# Refining a nanobody against a Flavobacterium host attachment protein

Our target is a host attachment protein from Flavobacterium, possibly a single domain of it.

Target sequence: MKNWKKQTGVWIDSSEAVIITLFDGGENVTEIKSGIYYDDEIDKGASSRYGQEAHHYKYGKQNNNQLDHFLDNVISQVKESDELFIFGPAETKTKLHQKIYDEHLIDYRKLKSVQATNKMTPSEILANVKEFYKN

Starting nanobody, numbered sequentially along the chain: QVQLVESGGGLVQAGGSLRLSCAASGSISRIEVMGWYRQAPGKQREVVATSTRRGNPFYADSVKGRFTISRDNDKNTVDLQMNNLKPEDTADYYCRADVLDSSENINPYWGQGTQVTVSS

Folding the sequences together gives this model.
């Protein structure tokens, strides 16, 4: 078996993560959906004011459990990476960083950077990961 | 833009105590994690203890019960109280901080290190 370094980038926001692992001659791309939606996404579909308070409570509580499972799933996908780069437009990247340290889930030497970025297309995400690890 | 300054290293007899201190200064919005790491000659740098912003500490198994990390978020300092020191604790000790900047990036910073030598 060849001894190639597995270099991984994770683009993450509140809705999804795109995980790209580079290896000799190619890349692997994994997408994970969080199942989370926020008040502004829900409000555009909901017109009733009567359910807003109950809807907000249920939404917030359900999303905390879903966020935790989402972050665990992302971490499980990158545990075997040799290097890790996290980026994205939302606070989700910061929460992932905190969870990694709070639970000591990944060797700190592997986590190279956490960067704020705008929302990106899949091709932009791949390009950003390749550029980060370019020599 | 961020500087970490360590202090408190030195030579101590086995069974003794030392307190390491680290202060972060510069262009800091918020520090997410501060911690202590060490590197003995010929070995890889390893975690000793870390403290997140909420103050939930992590300790390496080799130092649990003997070392205590404490963090002051207002002063951006982290201390490591090292009790019952053993010769295997001999190493260069480094402070690390993961700092959130105004652009919402989190970047790691390291101090220059302070030597701890524990004589038998």
């Amino acid at each position: 078996m060849k001894n190639w370094k597995k270099q991984t980038g994770v683009w993450i926001d509140s809705s999804e993560a795109v995980i790209i692992t580079l290896f000799d001659g190619g890349e692997n791309v994994t997408e994970i959906k969080s199942g989370i939606y926020y008040d502004d996404e829900i409000d555009k579909g909901a017109s009733s004011r009567y359910g807003q308070e109950a809807h907000h409570y249920k939404y917030g509580k359900q999303n905390n459990n879903q966020l935790d499972h989402f972050l665990d799933n992302v971490i499980s996908q990158v545990k075997e990476s040799d290097e890790l780069f996290i980026f994205g437009p939302a606070e989700t990247k910061t929460k992932l960083h905190q969870k990694i340290y709070d639970e000591h889930l990944i060797d700190y030497r592997k986590l190279k950077s956490v960067q704020a970025t705008n929302k990106m297309t899949p091709s932009e995400i791949l390009a950003n990961v390749k550029e980060f690890y370019k020599n | 833009q961020v500087q970490l300054v360590e202090s408190g290293g030195g030579l101590v007899q086995a069974g003794g105590s030392l307190r390491l201190s680290c202060a972060a200064s510069g262009s800091i919005s918020r520090i997410e994690v501060m911690g202590w790491y060490r590197q003995a000659p010929g070995k890889q740098r390893e975690v000793v203890a870390t403290s997140t912003r909420r103050g939930n500490p992590f300790y390496a198994d080799s130092v649990k019960g003997r070392f205590t990390i404490s963090r002051d978020n207002d002063k951006n300092t982290v201390d490591l109280q090292m009790n019952n020191l053993k010769p295997e604790d001999t190493a260069d000790y480094y402070c690390r901080a993961d700092v959130l900047d105004s652009s919402e990036n989190i970047n790691p910073y390291w101090g220059q290190g302070t030597q701890v030598t524990v004589s038998s």

Every structure and outcome we discuss is computationally predicted rather than measured.

## 1. Phe58Ser and Pro108Val

We begin with two binder substitutions. Phe58, in CDR2, rests against target His104, while Pro108, in CDR3, grazes target Lys112. Against the starting sequence, the pair is predicted to make a poorer binder, so the start remains our parent sequence.

Ser58 still meets His104 and adds a hydrogen bond, while Val108 only brushes Lys112. Losing hydrophobic surface at 58 may be costly, but we cannot separate the two changes.

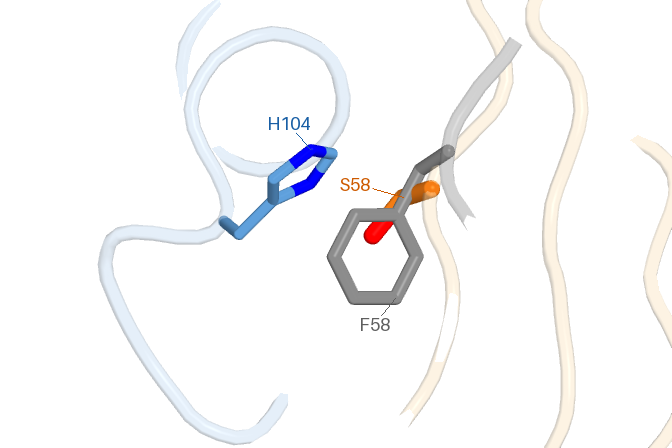
Phe58Ser beside target His104, with the old side chain gray, the new one orange and the target blue. Throughout, dashed lines are the polar contacts of just the one model drawn; the text counts only contacts that most of the models share.

## 2. Phe58Leu and Arg96His

Now leucine replaces the ring beside target His104, and histidine replaces CDR3's Arg96, which hydrogen-bonds to target Tyr101. Predicted affinity comes out about even, and we keep the parent sequence.

Leu58 maintains the His104 contact, whereas His96 finds no steady partner. Perhaps leucine is hydrophobic enough, and the arginine's bond is dispensable.

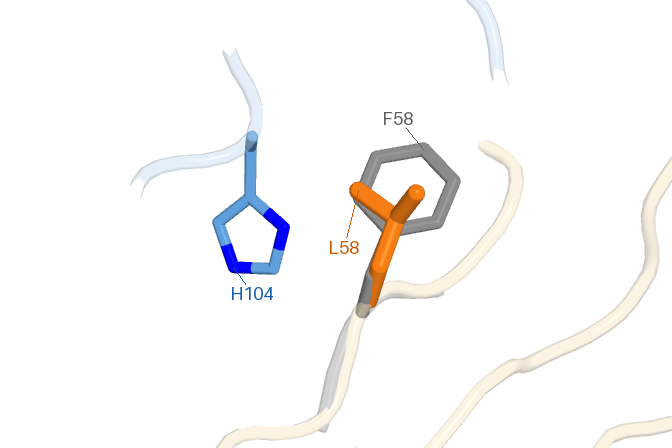
Phe58Leu beside target His104, with the old binder laid onto the new pose.

## 3. Arg54Lys

Arg54, in CDR2, has no lasting contact with the target at this stage. With lysine there, computed affinity is similar, and the parent sequence stands. Lys54 makes no lasting contact either and preserves the charge, which probably explains the result.

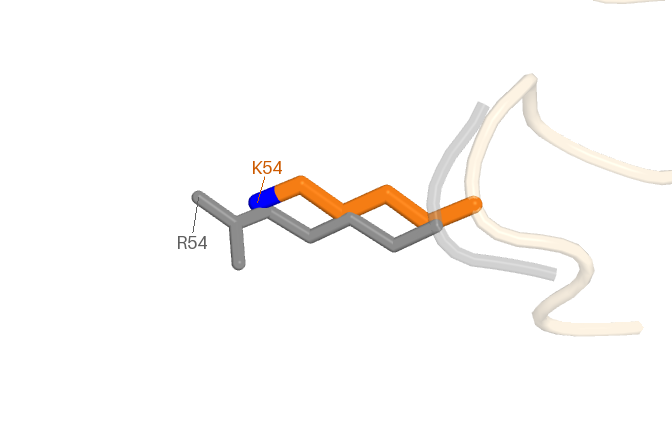
Arg54Lys, with no target residue close enough to be drawn.

## 4. Thr50Tyr and Ser103Asp

Thr50, in CDR2, has no steady target partner, and Ser103, in CDR3, only skims target Ala116. For this candidate, binding is predicted to improve, and it becomes the parent sequence.

Tyr50 lies against target Tyr101 and His104, hydrogen-bonding to His104 and to the backbone of Tyr101. Binder Arg96 also gains contact with target Tyr108, while Asp103 still only skims Ala116. Tyrosine's long reach and hydroxyl make it the likelier contributor, though neither substitution is tested alone.

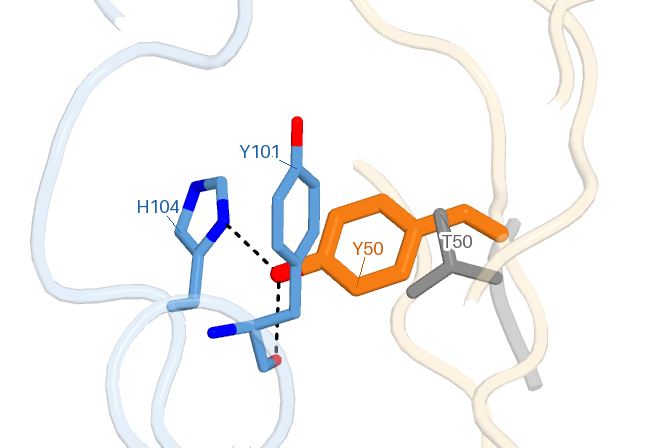
Thr50Tyr with target Tyr101 and His104.

## 5. Asn105Phe

In CDR3, Asn105 leans on target Gln115 and hydrogen-bonds to the backbone of target Ala116. After Asn105Phe, we expect the nanobody to bind far more loosely, so asparagine stays.

The ring touches both residues but cannot make that hydrogen bond, a plausible reason for the drop. Elsewhere, target Tyr108 loses contact with binder Trp110 and gains it with binder Tyr50.

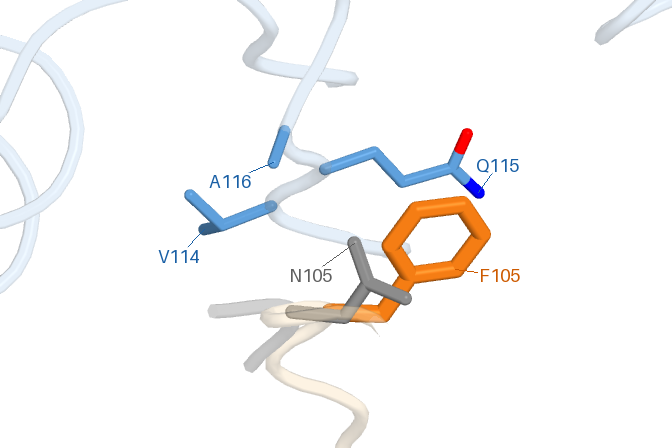
Asn105Phe with target Val114, Gln115 and Ala116.

## 6. Ile106Leu

Next door, binder Ile106 sits against target His97 and Val114, with a backbone-to-backbone hydrogen bond to Val114. Leucine is predicted to make a far poorer binder than the parent sequence, and we discard it.

Notice that Leu106 keeps all those contacts, so they don't explain the result. Its different branching may disturb the loop: binder Arg96, Asp98 and Asn105 each lose an interaction, although binder Glu32 gains a hydrogen bond to target Gln98.

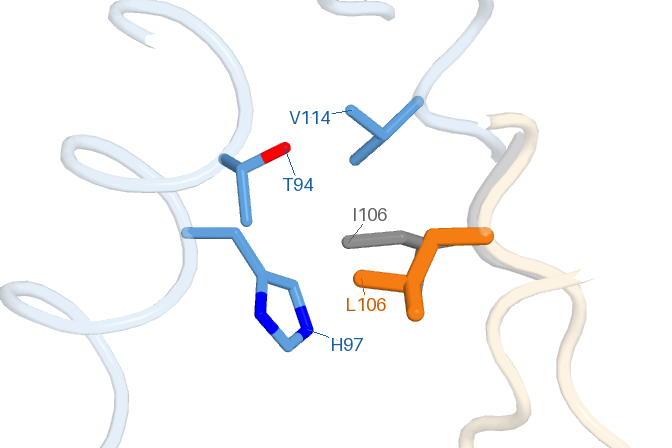
Ile106Leu with target Thr94, His97 and Val114.

## 7. Arg96Phe and Asn105Gly

Binder Arg96 now hydrogen-bonds to target Tyr101 and to the backbone of target Tyr108, which it also lies against. Binder Asn105 holds target Gln115 and Ala116. The candidate's modelled affinity comes out behind, leaving the parent sequence in place.

Phe96 still meets Tyr108 but makes neither bond, and Gly105 scarcely reaches the target strand. Binder Tyr37 and Asp98 lose packing too. Removing the asparagine may be to blame, but either substitution could contribute.

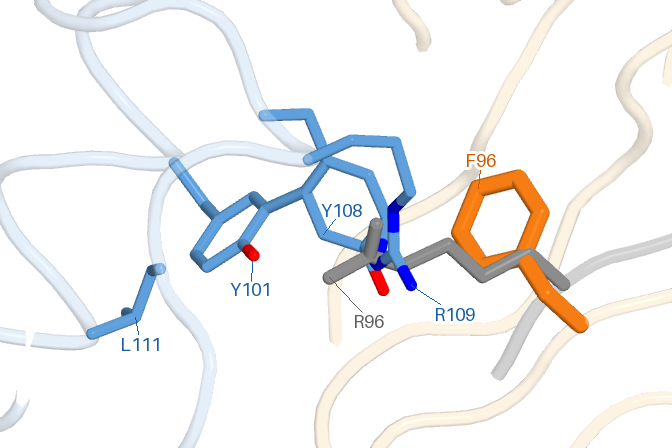
Arg96Phe with target Tyr101, Tyr108, Arg109 and Leu111.

## 8. Asp98Gly

Asp98, in CDR3, nestles against target His97 and Tyr101 and hydrogen-bonds to both. With glycine, predicted affinity is lower, so we retain aspartate.

Gly98 has no stable target contact. A new hydrogen bond from binder Glu32 to target Gln98 apparently cannot make up for the missing carboxylate.

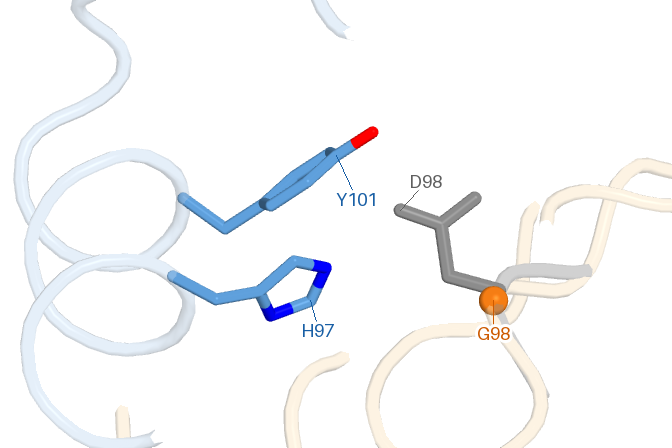
Asp98Gly with target His97 and Tyr101.

## 9. Glu32Ser

Let's move to CDR1, where Glu32 lies against target His97. With serine, modelled binding deteriorates, and the parent sequence is unchanged.

Ser32 makes only glancing contact with target His97 and Gln98. It is probably too short to cover this part of the helix.

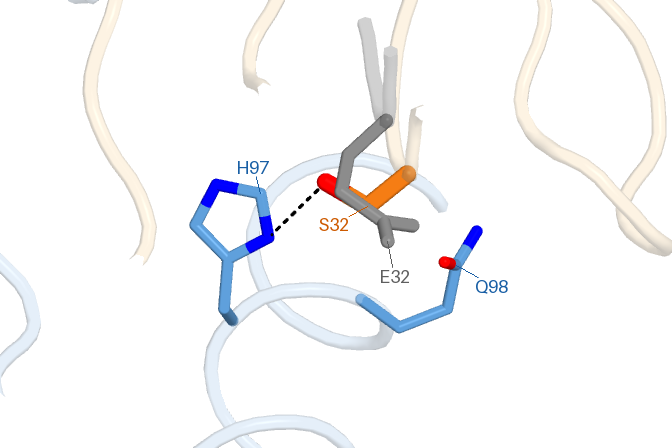
Glu32Ser with target His97 and Gln98.

## 10. Asn105Thr

We return to binder Asn105, the partner of target Gln115 and Ala116, this time with a small polar replacement. The nanobody is expected to bind far more loosely, and threonine is set aside.

Thr105 keeps the Gln115 contact but loses the bond to Ala116's backbone. Phenylalanine and glycine lack it too, which suggests that the reach and geometry of asparagine's amide matter.

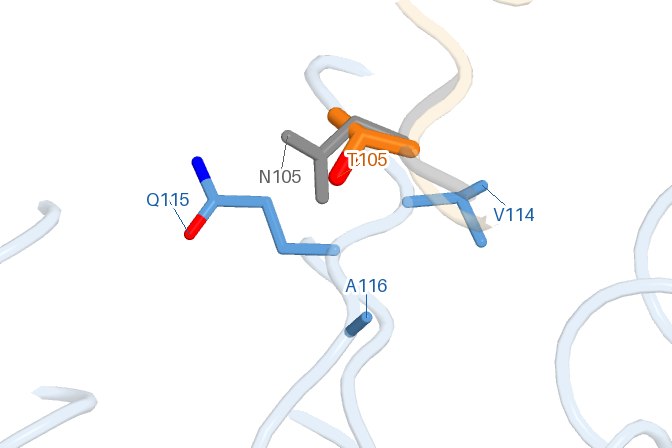
Asn105Thr with target Val114, Gln115 and Ala116.

## 11. Arg96Thr and Pro108Ala

Here we replace binder Arg96, hydrogen-bonded to target Tyr101 and Tyr108, and binder Pro108, now resting on target Lys112. The pair is predicted to leave binding essentially unchanged, so we stay with the parent sequence.

Thr96 contacts target Tyr108 and Arg109 without those bonds, and Ala108 only brushes the surface. Binder Tyr37 and Tyr50 gain contacts while binder Asp98 and Trp110 lose some, so the effects may cancel.

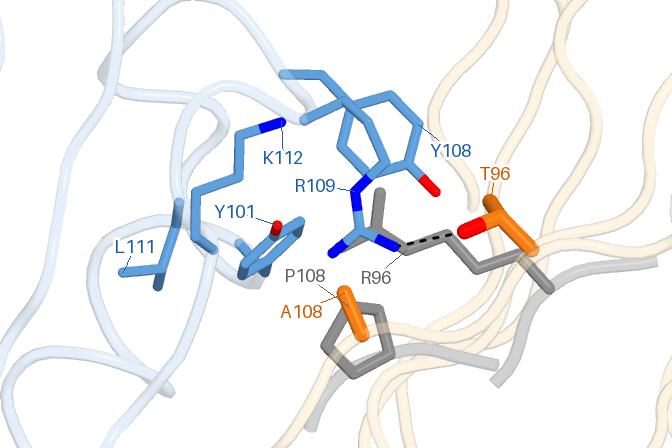
Arg96Thr and Pro108Ala with target Tyr101, Tyr108, Arg109, Leu111 and Lys112.

## 12. Glu32Leu

Back in CDR1, leucine replaces the glutamate lying against target His97. Its computed affinity comes out ahead, and we carry Leu32 forward.

Leucine keeps the His97 contact, while binder Arg96 loses its hydrogen bonds and binder Asp98 loses packing against target Tyr101. Contacts alone therefore don't explain the gain. Possibly leucine covers the helix, as serine cannot, without the cost of partly burying a charge.

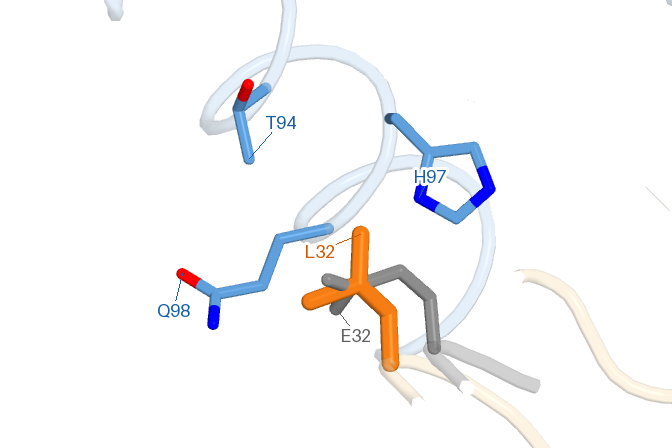
Glu32Leu with target Thr94, His97 and Gln98.

## 13. Pro108Phe

In this parent sequence, binder Pro108 has no consistent target contact. With phenylalanine, predicted affinity is higher, and we adopt the substitution.

Phe108 spreads across target Leu111, Lys112 and Ser113. Binder Arg96 regains its bond to target Tyr101, and binder Glu104 adds a backbone hydrogen bond to target Lys93. The large ring probably covers surface that proline, valine and alanine cannot fully reach.

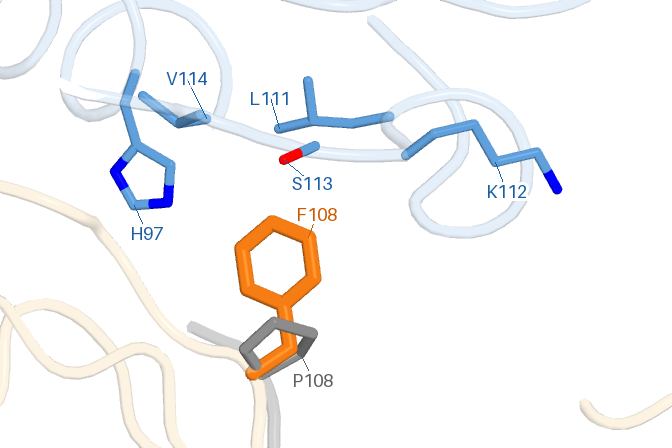
Pro108Phe with target His97, Leu111, Lys112, Ser113 and Val114.

## 14. Ile106Leu

This substitution comes up again, with binder Ile106 now touching target Thr94 as well as His97 and Val114. Binding is predicted to deteriorate sharply, so isoleucine remains.

Leu106 keeps His97, Val114 and the backbone bond but loses Thr94, and binder Glu104 loses its backbone bond to target Lys93. A large drop in two backgrounds suggests that this site is sensitive to side-chain shape.

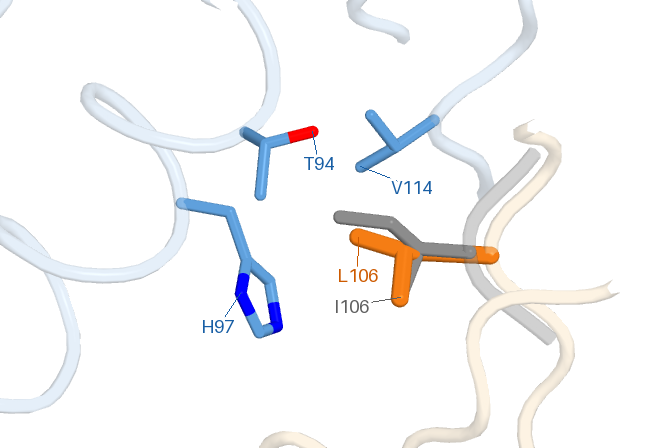
Ile106Leu beside target Thr94, His97 and Val114.

## 15. Leu32Ile and Arg96Lys

Binder Leu32 now covers target His97 and Gln98, and binder Arg96 hydrogen-bonds to target Tyr101. After both substitutions, the nanobody is expected to bind far more loosely, and we keep neither.

Lys96 preserves the bond, while Ile32 holds His97 but loses Gln98. Position 96 has tolerated other changes, so isoleucine's branching near the backbone may be the problem, though this pair cannot establish that.

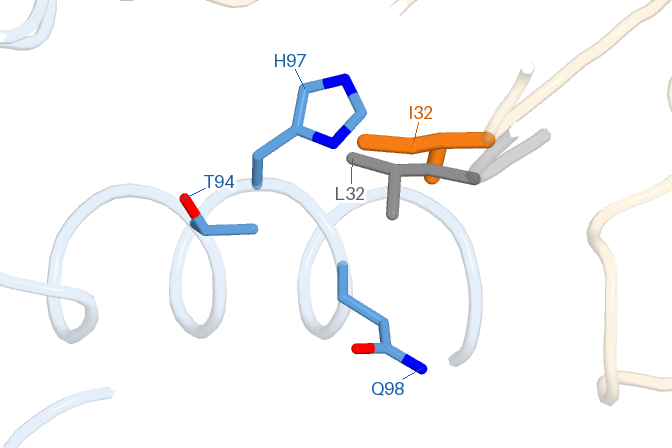
Leu32Ile with target Thr94, His97 and Gln98.

## What this target wants from a binder

Our best design is candidate 13, carrying Glu32Leu, Thr50Tyr, Ser103Asp and Pro108Phe. It is predicted to bind far better than the start, with a confidently modelled interface.

Final sequence: QVQLVESGGGLVQAGGSLRLSCAASGSISRILVMGWYRQAPGKQREVVAYSTRRGNPFYADSVKGRFTISRDNDKNTVDLQMNNLKPEDTADYYCRADVLDSDENINFYWGQGTQVTVSS

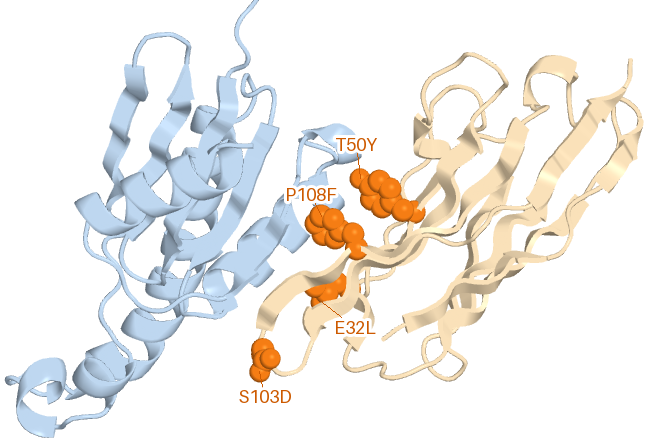
The final complex, with the target pale blue, the binder pale orange and side chains that differ from the start as orange spheres.

So what do the predictions favor? Along the target strand, they favor binder Asn105 for its bond to Ala116's backbone, isoleucine at 106 against Val114, and a large aromatic at 108 across Leu111 to Ser113.

Along the target helix, they favor leucine at binder position 32 over His97 and Gln98, and aspartate at 98 bonding to His97 and Tyr101. They probably also favor tyrosine at 50 and a hydrophobic residue at 58, both meeting target His104. Binder positions 54 and 96 appear more forgiving.

The predictions argue against shrinking the side chains at 32 or 98 and against replacing Asn105. They also warn us not to treat leucine and isoleucine as interchangeable, most clearly at 106.